# Side-chain swaps in an antibody Fv against arsenate reductase

The target is a thioredoxin-coupled arsenate reductase from an unclassified member of the Flavobacteriales. The site takes in a helix, the loop that follows it, and nearby helical residues from later in the chain.

Target sequence: MKKIIFLCTGNSCRSQMAEGFARSILSNEISIIDSAGVKAEGVNPIAVKVMSEIGIDISRQESTEISSVDFNQFDLVVTVCDNAQRTCPIILNKKIIHKNIYDPALAKGNINNQLEIYRSVRNQIECFVKEILKNYLSLCQEIN

Starting Fv: VH: EVQLVESGGGLIQPGGSLRLSCAASGLTFSNNTISWVRQAPGKGLEWVSVIFRRGIIYYADSVKGRFTISRDNSKNTLYLQMNSLRAEDTAVYYCARGYGTPQSWGQGTLVTVSS VL: DIQMTQSPSSLSASVGDRVTITCQASQDILNSVNWYQQKPGKAPKLLIYDADSLDTGVPSRFSGSGSGTDFTFTISSLQPEDIATYYCQQTFTPEFTFGQGTRLEIK

Predicted structure:
């Protein structure tokens, strides 16, 4: 069983979406999926909406600070913003994967403009998570 | 242009089962998010279930565990299997395309659950 | 569950009147509200999506507004063919719940 955690600055948008995608793809029998941020800013409603558009409900996911996480229990740490990468605690003997993805919370304009930006970020995160899980599922099958 | 046609309604006793069908023309179910919505006689609309184009499914609490939504992509047909039917399930059942896109509704099929 | 509280439950108005129907969501749902018209014996028809966008072919006398928790549906000048029951629906997350409906009649 592999345990994966996704990290970003606020644990409100990008890492929440990543957790949502990973949970929708994997069963609880082969993996444990979590997320955290440098700050716990709550799950962003626009992130909830754009994930709901594709049938993934993240509205009840928790927003958690990195400081409350026992990193020893995770096999894979994924950072989705440069700030999380720079501020992530030193994690000995763990695989760390990084990709900086635009912070959709920086979007300006009316709600429709913001939704378009969040949809673009959502799609980028989906591709990234699928790539990671493809490699991770192969490792899980081999380890047994 | 899009047409949705429900069928399979009828009279059934409490505890019985029915399977509703929704056949589509002008759209492909596997590429669309489709809901079942019901309306009891003289009452308002009640959302029942949804299947997203990606295959993710949700049910209203009132039907969870008793109803099962599914689709047959080879027949471009959506199904609602209704088990353990109760009097409060009596309604016109609509198949509706409707999440973030142009809406289309079927004409509905009546299910009556009565002894 | 996100509940949608619609008011009034019924309404009588004269041709030419401005008609207003409201919907309140139990939580912030952004602009994720649709409005439907249902005539007796017919399937519902979408009028407005995403709180304020008219569906194709819907007359301009219909409009919607609001965001967050409070939403308003307006008919600027009531016509005889607007006799129907009107429903709001939240489209924010699954359990796409409807309001209770507003029955609109001509005086």
């Amino acid at each position: 069983m592999k345990k994966i955690i996704f990290l970003c600055t606020g644990n409100s948008c990008r890492s929440q979406m990543a957790e949502g995608f990973a949970r929708s793809i994997l069963s609880n029998e082969i993996s444990i999926i979590d997320s955290a941020g440098v700050k716990a800013e709550g799950v962003n409603p626009i992130a909830v909406k754009v994930m709901s558009e594709i049938g993934i409900d993240i509205s009840r996911q928790e927003s958690t600070e990195i400081s409350s996480v026992d990193f020893n229990q995770f096999d894979l740490v994924v950072t989705v913003c440069d700030n999380a990468q720079r501020t992530c605690p030193i994690i000995l003997n763990k695989k760390i994967i990084h990709k900086n993805i635009y912070d959709p919370a920086l979007a300006k304009g009316n709600i429709n403009n913001q939704l378009e930006i969040y949809r673009s970020v959502r799609n980028q995160i989906e591709c990234f998570v699928k790539e990671i899980l493809k490699n991770y599922l192969s490792l899980c099958q081999e380890i047994n | 242009e899009v047409q949705l046609v429900e069928s399979g309604g009828g009279l059934i006793q409490p505890g019985g089962s029915l399977r509703l069908s929704c056949a589509a023309s002008g759209l492909t179910f596997s590429n669309n998010t489709i809901s079942w919505v019901r309306q009891a006689p003289g009452k308002g609309l009640e959302w029942v279930s949804v299947i997203f184009r990606r295959g993710i499914i949700y049910y209203a609490d009132s039907v969870k565990g008793r109803f099962t939504i599914s689709r047959d992509n080879s027949k471009n047909t959506l199904y609602l299997q209704m088990n353990s039917l109760r009097a409060e399930d009596t309604a016109v059942y609509y198949c509706a395309r409707g999440y973030g896109t142009p809406q289309s509704w079927g004409q509905g099929t009546l299910v009556t659950v009565s002894s | 569950d996100i509940q949608m509280t619609q008011s009034p439950s019924s309404l009588s108005a004269s041709v030419g009147d401005r008609v207003t129907i409201t919907c309140q969501a139990s939580q912030d749902i952004l602009n994720s509200v649709n409005w439907y018209q249902q005539k007796p014996g017919k399937a519902p028809k979408l009028l407005i999506y995403d709180a304020d966008s008219l569906d194709t072919g819907v007359p301009s006398r219909f409009s919607g507004s609001g965001s967050g928790t409070d939403f308003t549906f307006t008919i600027s000048s009531l016509q005889p063919e607007d006799i129907a029951t009107y429903y709001c629906q939240q489209t924010f997350t699954p359990e796409f719940t409807f309001g209770q409906g507003t029955r609109l009649e001509i005086k």

All structures and binding outcomes here come from computation, and none has been measured. Residues are numbered sequentially along each chain, without an antibody numbering scheme.

At the start, heavy Phe52, Arg54, Ile56 and Tyr58 cover the end of the target helix and its loop, while heavy Tyr99 lies against target Ser52 and Glu53. Light Leu30, Ser32, Thr91 and Phe92 gather around target Lys49. Each variant is built on, and compared with, the best design so far, called the reference.

## Phenylalanine in place of light Asn31

With phenylalanine in place of light Asn31, in CDR-L1, predicted affinity falls. The asparagine only grazes target Ile111 and Asn112, whereas the ring settles against Ile111 and Leu115, and light Thr93 meets target Asp57. However, target Lys49 loses its packing with light Leu30 and its backbone hydrogen bond with light Thr91, which may outweigh the new hydrophobic contact.

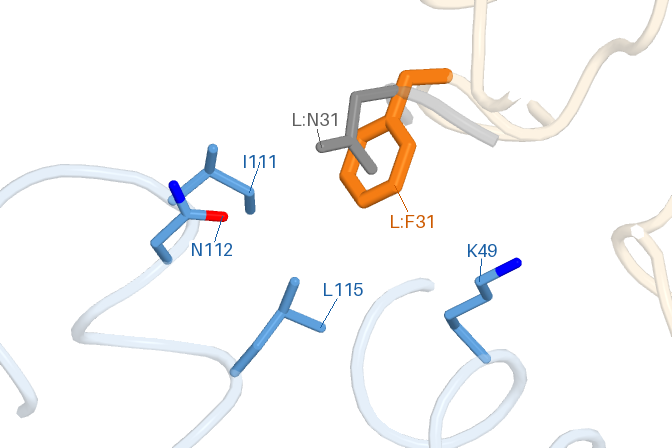
Light Asn31 (old side chain, gray) and phenylalanine (new, orange) are shown with target Lys49, Ile111, Asn112 and Leu115 (blue). Each close-up shows one of several predicted models, with close polar atoms joined by dashes; the discussion ignores those that don't recur across predictions.

## Glycine in place of light Pro94, methionine in place of light Phe96

Glycine replaces light Pro94 and methionine replaces light Phe96, and predicted affinity falls sharply. Both original CDR-L3 residues merely brush target Ser52, and the variant cannot be placed reliably, so contacts do not explain the loss. Trading rigid proline and an aromatic ring for flexible residues may loosen the loop.

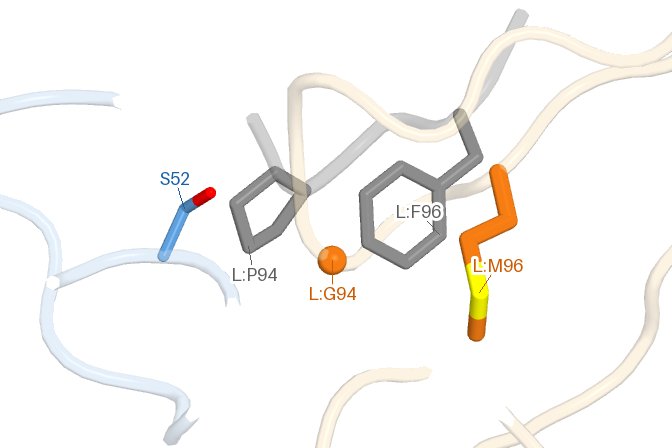
Glycine at light 94 and methionine at light 96 appear with target Ser52.

## Tryptophan in place of heavy Arg54, lysine in place of heavy Tyr58

Predicted affinity falls steeply with tryptophan in place of heavy Arg54 and lysine in place of heavy Tyr58, both in CDR-H2. In the reference, the arginine rests on target Ile54 and forms a salt bridge with Glu126, though near the like charge of Lys130. The tyrosine lies on target Gly55 and Asp57 and hydrogen-bonds to their backbone. The variant has no dependable binding geometry, and either swap could be responsible.

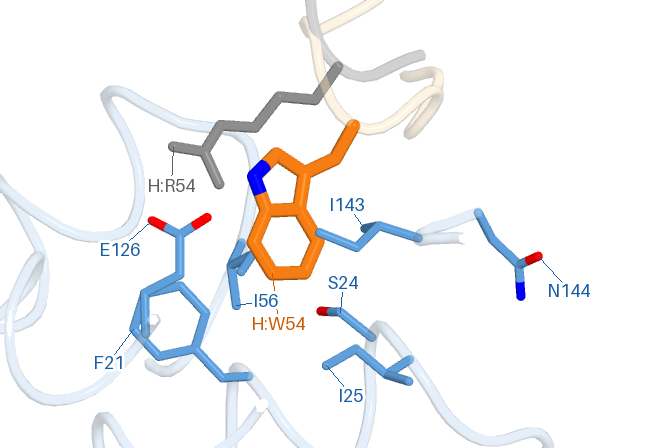
Tryptophan at heavy 54 is drawn with target residues including Phe21, Ile25, Ile56 and Glu126.

## Alanine in place of heavy Tyr58, histidine in place of light Ser32

Pairing alanine in place of heavy Tyr58 with histidine in place of light Ser32 brings a large fall in predicted affinity. Alanine lacks the ring and hydroxyl that meet the target loop, and histidine adds bulk where serine hydrogen-bonds to target Lys49. Both are plausible costs, but the modelled complex is too uncertain to separate them.

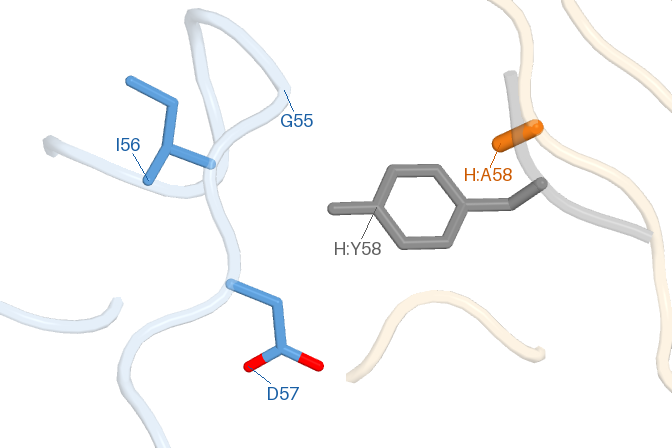
Alanine at heavy 58, overlaid on the reference pose, is shown with target Gly55, Ile56 and Asp57.

## Glycine in place of heavy Tyr99, histidine in place of light Thr91

With glycine in place of heavy Tyr99 and histidine in place of light Thr91, predicted affinity rises, and this variant becomes the reference. In CDR-H3, glycine gives up the tyrosine's hydrogen bond to target Ser52 and its packing against Ser52 and Glu53. In CDR-L3, histidine keeps the backbone hydrogen bond with target Lys49 and adds a side-chain bond, for which its ring nitrogen is a suitable acceptor.

Elsewhere, light Asn31 gains a hydrogen bond to target Asn112, light Ser32 loses its bond to target Lys49, and heavy Arg54 is no longer close to target Lys130. The polar contacts may be better arranged overall, though neither swap can be credited alone.

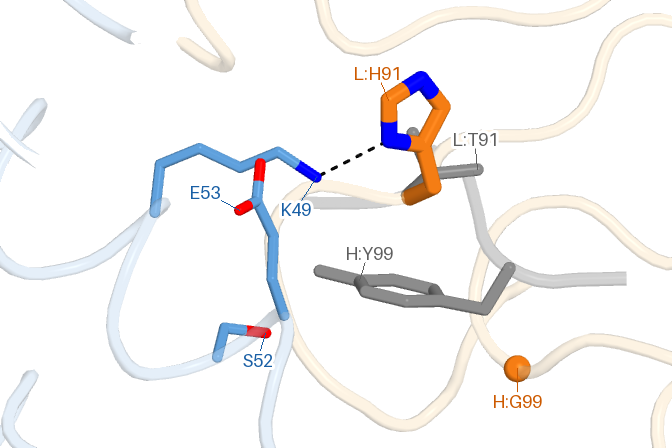
Glycine at heavy 99 and histidine at light 91 appear with target Lys49, Ser52 and Glu53.

## Histidine in place of light Ser32, tyrosine in place of light Phe92

Predicted affinity falls a long way when histidine replaces light Ser32 and tyrosine replaces light Phe92. The serine now only skims target Lys49, but the phenylalanine lies across Pro45, Val48 and Lys49, with a backbone hydrogen bond to Ser52. No trustworthy arrangement emerges for the variant. Crowding near target Lys49 or a hydroxyl on a nonpolar patch could be the cause.

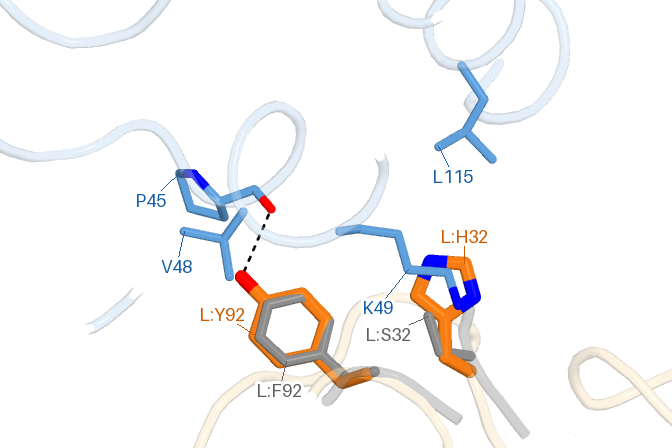
Histidine at light 32 and tyrosine at light 92 are drawn with target Pro45, Val48, Lys49 and Leu115.

## Leucine in place of light Asn31, tyrosine in place of light Phe92

Leucine in place of light Asn31, together with tyrosine in place of light Phe92, makes predicted affinity fall sharply. The asparagine sits against target Ile111 and hydrogen-bonds to Asn112, a bond leucine's side chain cannot make. The variant's placement is uncertain, and the tyrosine's share of the loss remains unknown.

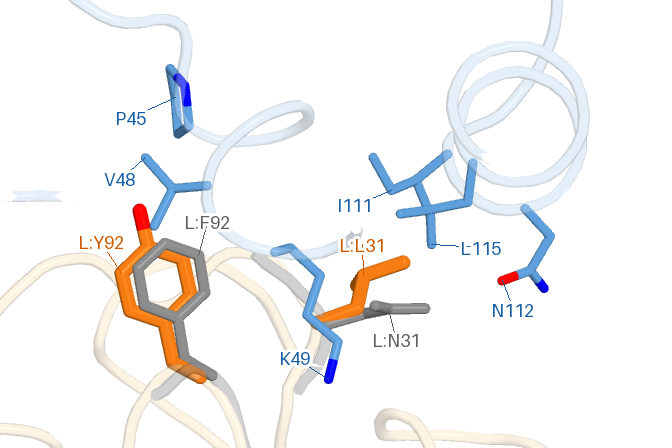
Leucine at light 31 and tyrosine at light 92, overlaid on the reference pose, appear with target Pro45, Val48, Lys49, Ile111, Asn112 and Leu115.

## Leucine in place of light Phe92

When leucine alone replaces light Phe92, predicted affinity falls. It keeps the packing with target Lys49 and the backbone bond with Ser52 but misses Pro45 and Val48, suggesting that the ring's breadth matters. Light Asn31 also loses its bond to target Asn112, and heavy Arg54 is again near target Lys130.

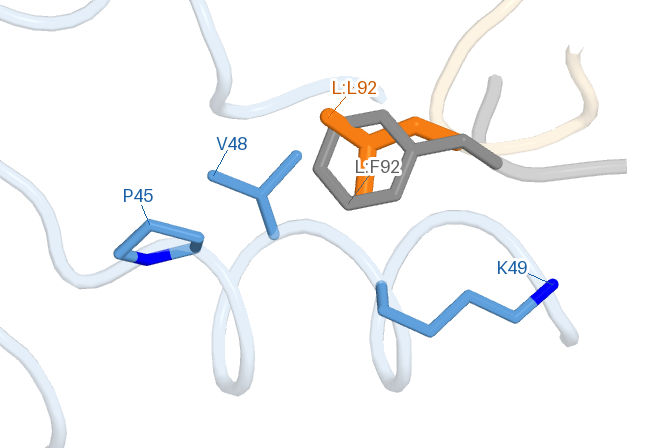
Leucine at light 92 is shown with target Pro45, Val48 and Lys49.

## Phenylalanine in place of light Leu30

Predicted affinity falls with phenylalanine in place of light Leu30. The larger CDR-L1 residue keeps target Ile46 and Lys49 but leaves Pro45 for Ile111 and Leu115. Light Asn31 abandons target Ile111 and Asn112 and, along with light Ser32, bonds to target Lys49, while light His91 loses its backbone bond there. Heavy Arg54 also nears target Lys130. The ring seems to gain surface at its neighbors' expense.

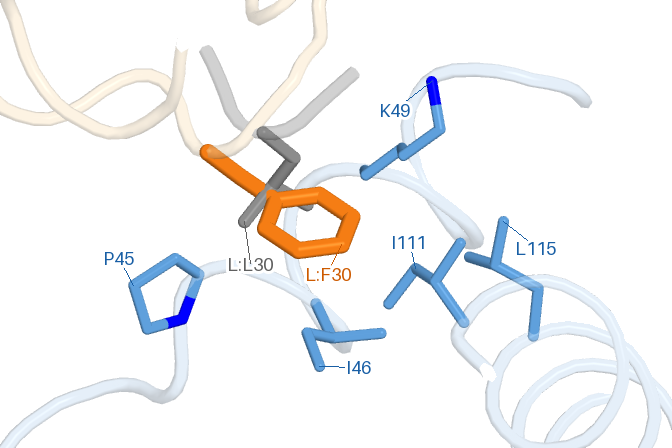
Phenylalanine at light 30 is drawn with target Pro45, Ile46, Lys49, Ile111 and Leu115.

## Asparagine in place of heavy Arg54, tyrosine in place of light Ser32

With asparagine in place of heavy Arg54 and tyrosine in place of light Ser32, predicted affinity falls heavily. Short, neutral asparagine cannot form the salt bridge to target Glu126, and tyrosine may be too large beside target Lys49. Without a reliable complex, both explanations are conjecture.

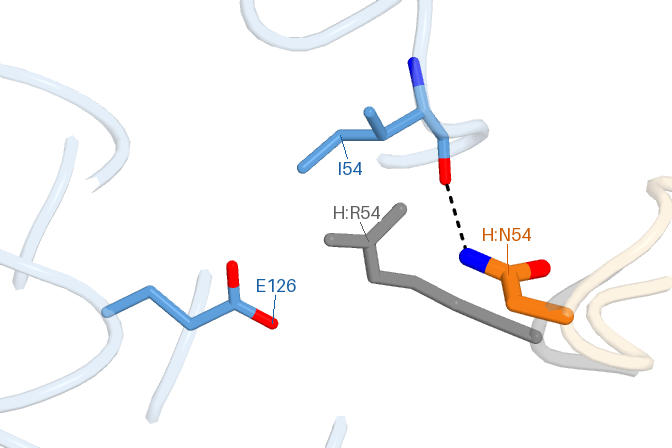
Asparagine at heavy 54 appears with target Ile54 and Glu126.

## Isoleucine in place of light Asn31

Isoleucine in place of light Asn31 produces a steep fall in predicted affinity. The Fv finds no convincing position, and isoleucine's side chain cannot hydrogen-bond to target Asn112. Taken with the phenylalanine and leucine variants, this suggests that a small polar residue suits the position despite the hydrophobic target residues nearby.

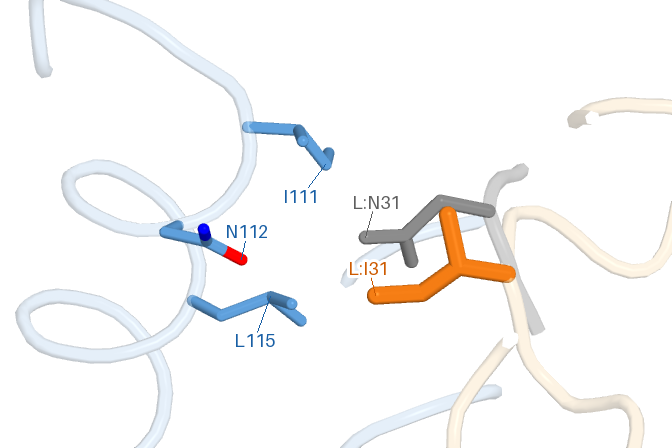
Isoleucine at light 31 is shown with target Ile111, Asn112 and Leu115.

## Valine in place of light Phe92

Valine replaces light Phe92, and predicted affinity falls far below the reference. Like leucine, it retains target Lys49 and Ser52 while losing Pro45 and Val48, and heavy Arg54 approaches target Lys130. The contacts do not show why valine fares worse than leucine, though its shorter, beta-branched shape may contribute.

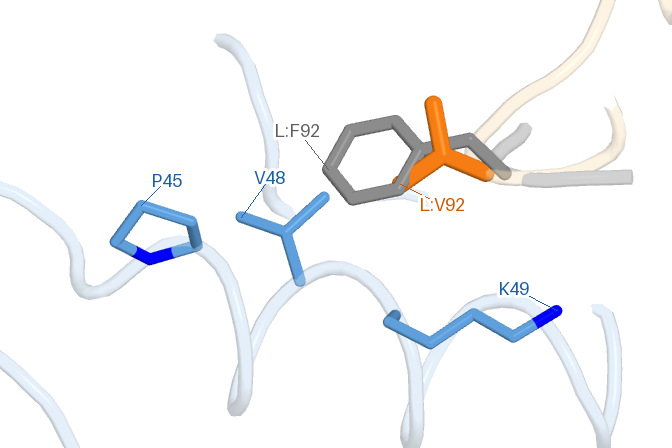
Valine at light 92 is drawn with target Pro45, Val48 and Lys49.

## Leucine in place of light Thr93

Predicted affinity rises with leucine in place of light Thr93, and the swap is carried into the reference. This CDR-L3 threonine makes only glancing contact with target Val48 and Ser52, whereas leucine rests against Val48. The longer nonpolar side chain probably buries more of that hydrophobic surface.

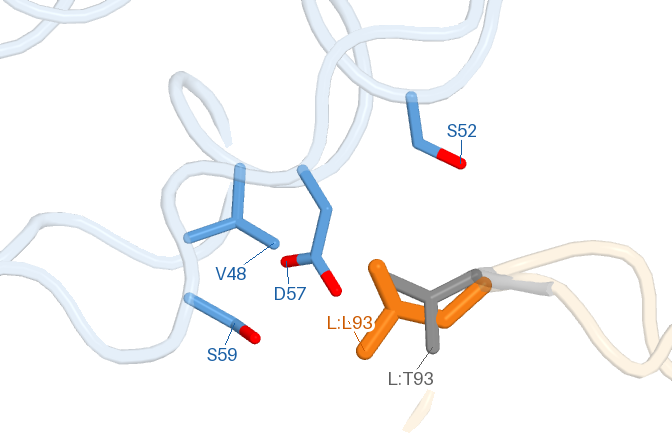
Leucine at light 93 appears with target Val48, Ser52, Asp57 and Ser59.

## Histidine in place of heavy Tyr58

Histidine in place of heavy Tyr58 leaves predicted affinity about level, so the reference stands. Histidine preserves the hydrogen bond to the target Gly55 backbone but loses the packing there, while heavy Ile56 gains contact with target Ile56. A smaller hydrogen-bonding ring appears sufficient.

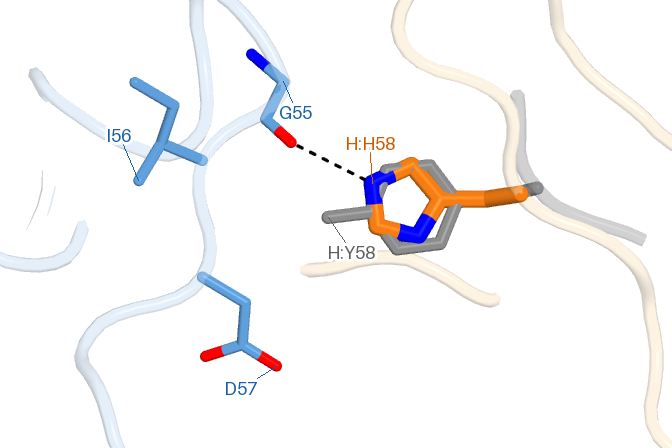
Histidine at heavy 58 is shown with target Gly55, Ile56 and Asp57.

## Histidine in place of heavy Tyr58, leucine in place of light Val33

Predicted affinity holds roughly steady with histidine in place of heavy Tyr58 and leucine in place of light Val33, and neither is kept. Histidine again bonds to the target Gly55 backbone, heavy Ile56 meets target Ile56, and light Ser32 now leans on target Lys49. Neither residue at light 33 touches the target consistently, which fits the lack of change.

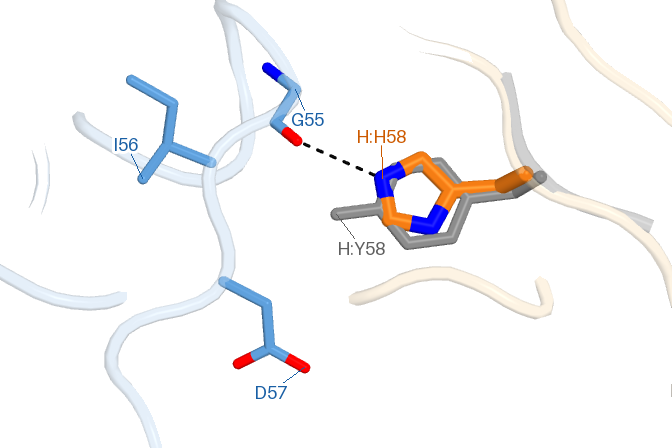
Histidine at heavy 58 in this variant is drawn with target Gly55, Ile56 and Asp57.

## The final design and what the target wants

The best design carries glycine in place of heavy Tyr99, histidine in place of light Thr91 and leucine in place of light Thr93. Its predicted affinity is far above that of the start, and its interface is modelled with confidence.

Final Fv: VH: EVQLVESGGGLIQPGGSLRLSCAASGLTFSNNTISWVRQAPGKGLEWVSVIFRRGIIYYADSVKGRFTISRDNSKNTLYLQMNSLRAEDTAVYYCARGGGTPQSWGQGTLVTVSS VL: DIQMTQSPSSLSASVGDRVTITCQASQDILNSVNWYQQKPGKAPKLLIYDADSLDTGVPSRFSGSGSGTDFTFTISSLQPEDIATYYCQQHFLPEFTFGQGTRLEIK

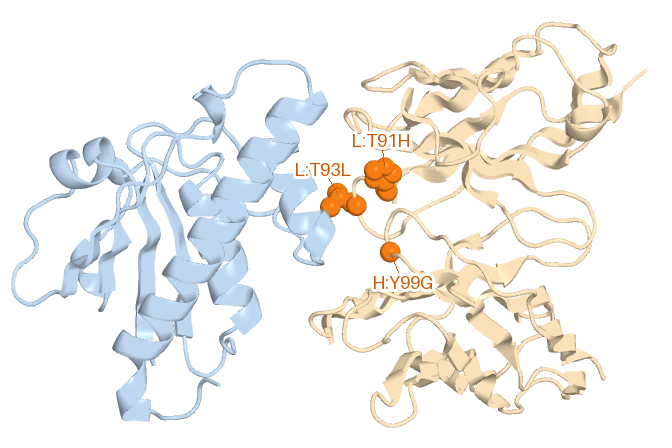
The final complex shows the target in pale blue and the Fv in pale orange, with side chains changed from the start as orange spheres.

The predictions favor nonpolar cover for target Pro45, Ile46 and Val48, supplied by leucine at light 30, phenylalanine at light 92 and leucine at light 93. Alongside, they favor polar partners: light Asn31 for target Asn112, and light His91, tested only with heavy Gly99, for target Lys49. Heavy Phe52 and Ile56 cover the region around target Gly55, whose backbone accepts either tyrosine or histidine at heavy 58. Heavy Arg54 pairs with target Glu126, although no variant isolates its value.

The predictions disfavor hydrophobic residues at light 31, smaller aliphatic ones at light 92 and phenylalanine at light 30. On the weaker evidence of paired swaps, they also argue against bulk at light 32, tyrosine at light 92, flexible replacements for light Pro94 and Phe96, removing heavy Arg54, and alanine or lysine at heavy 58.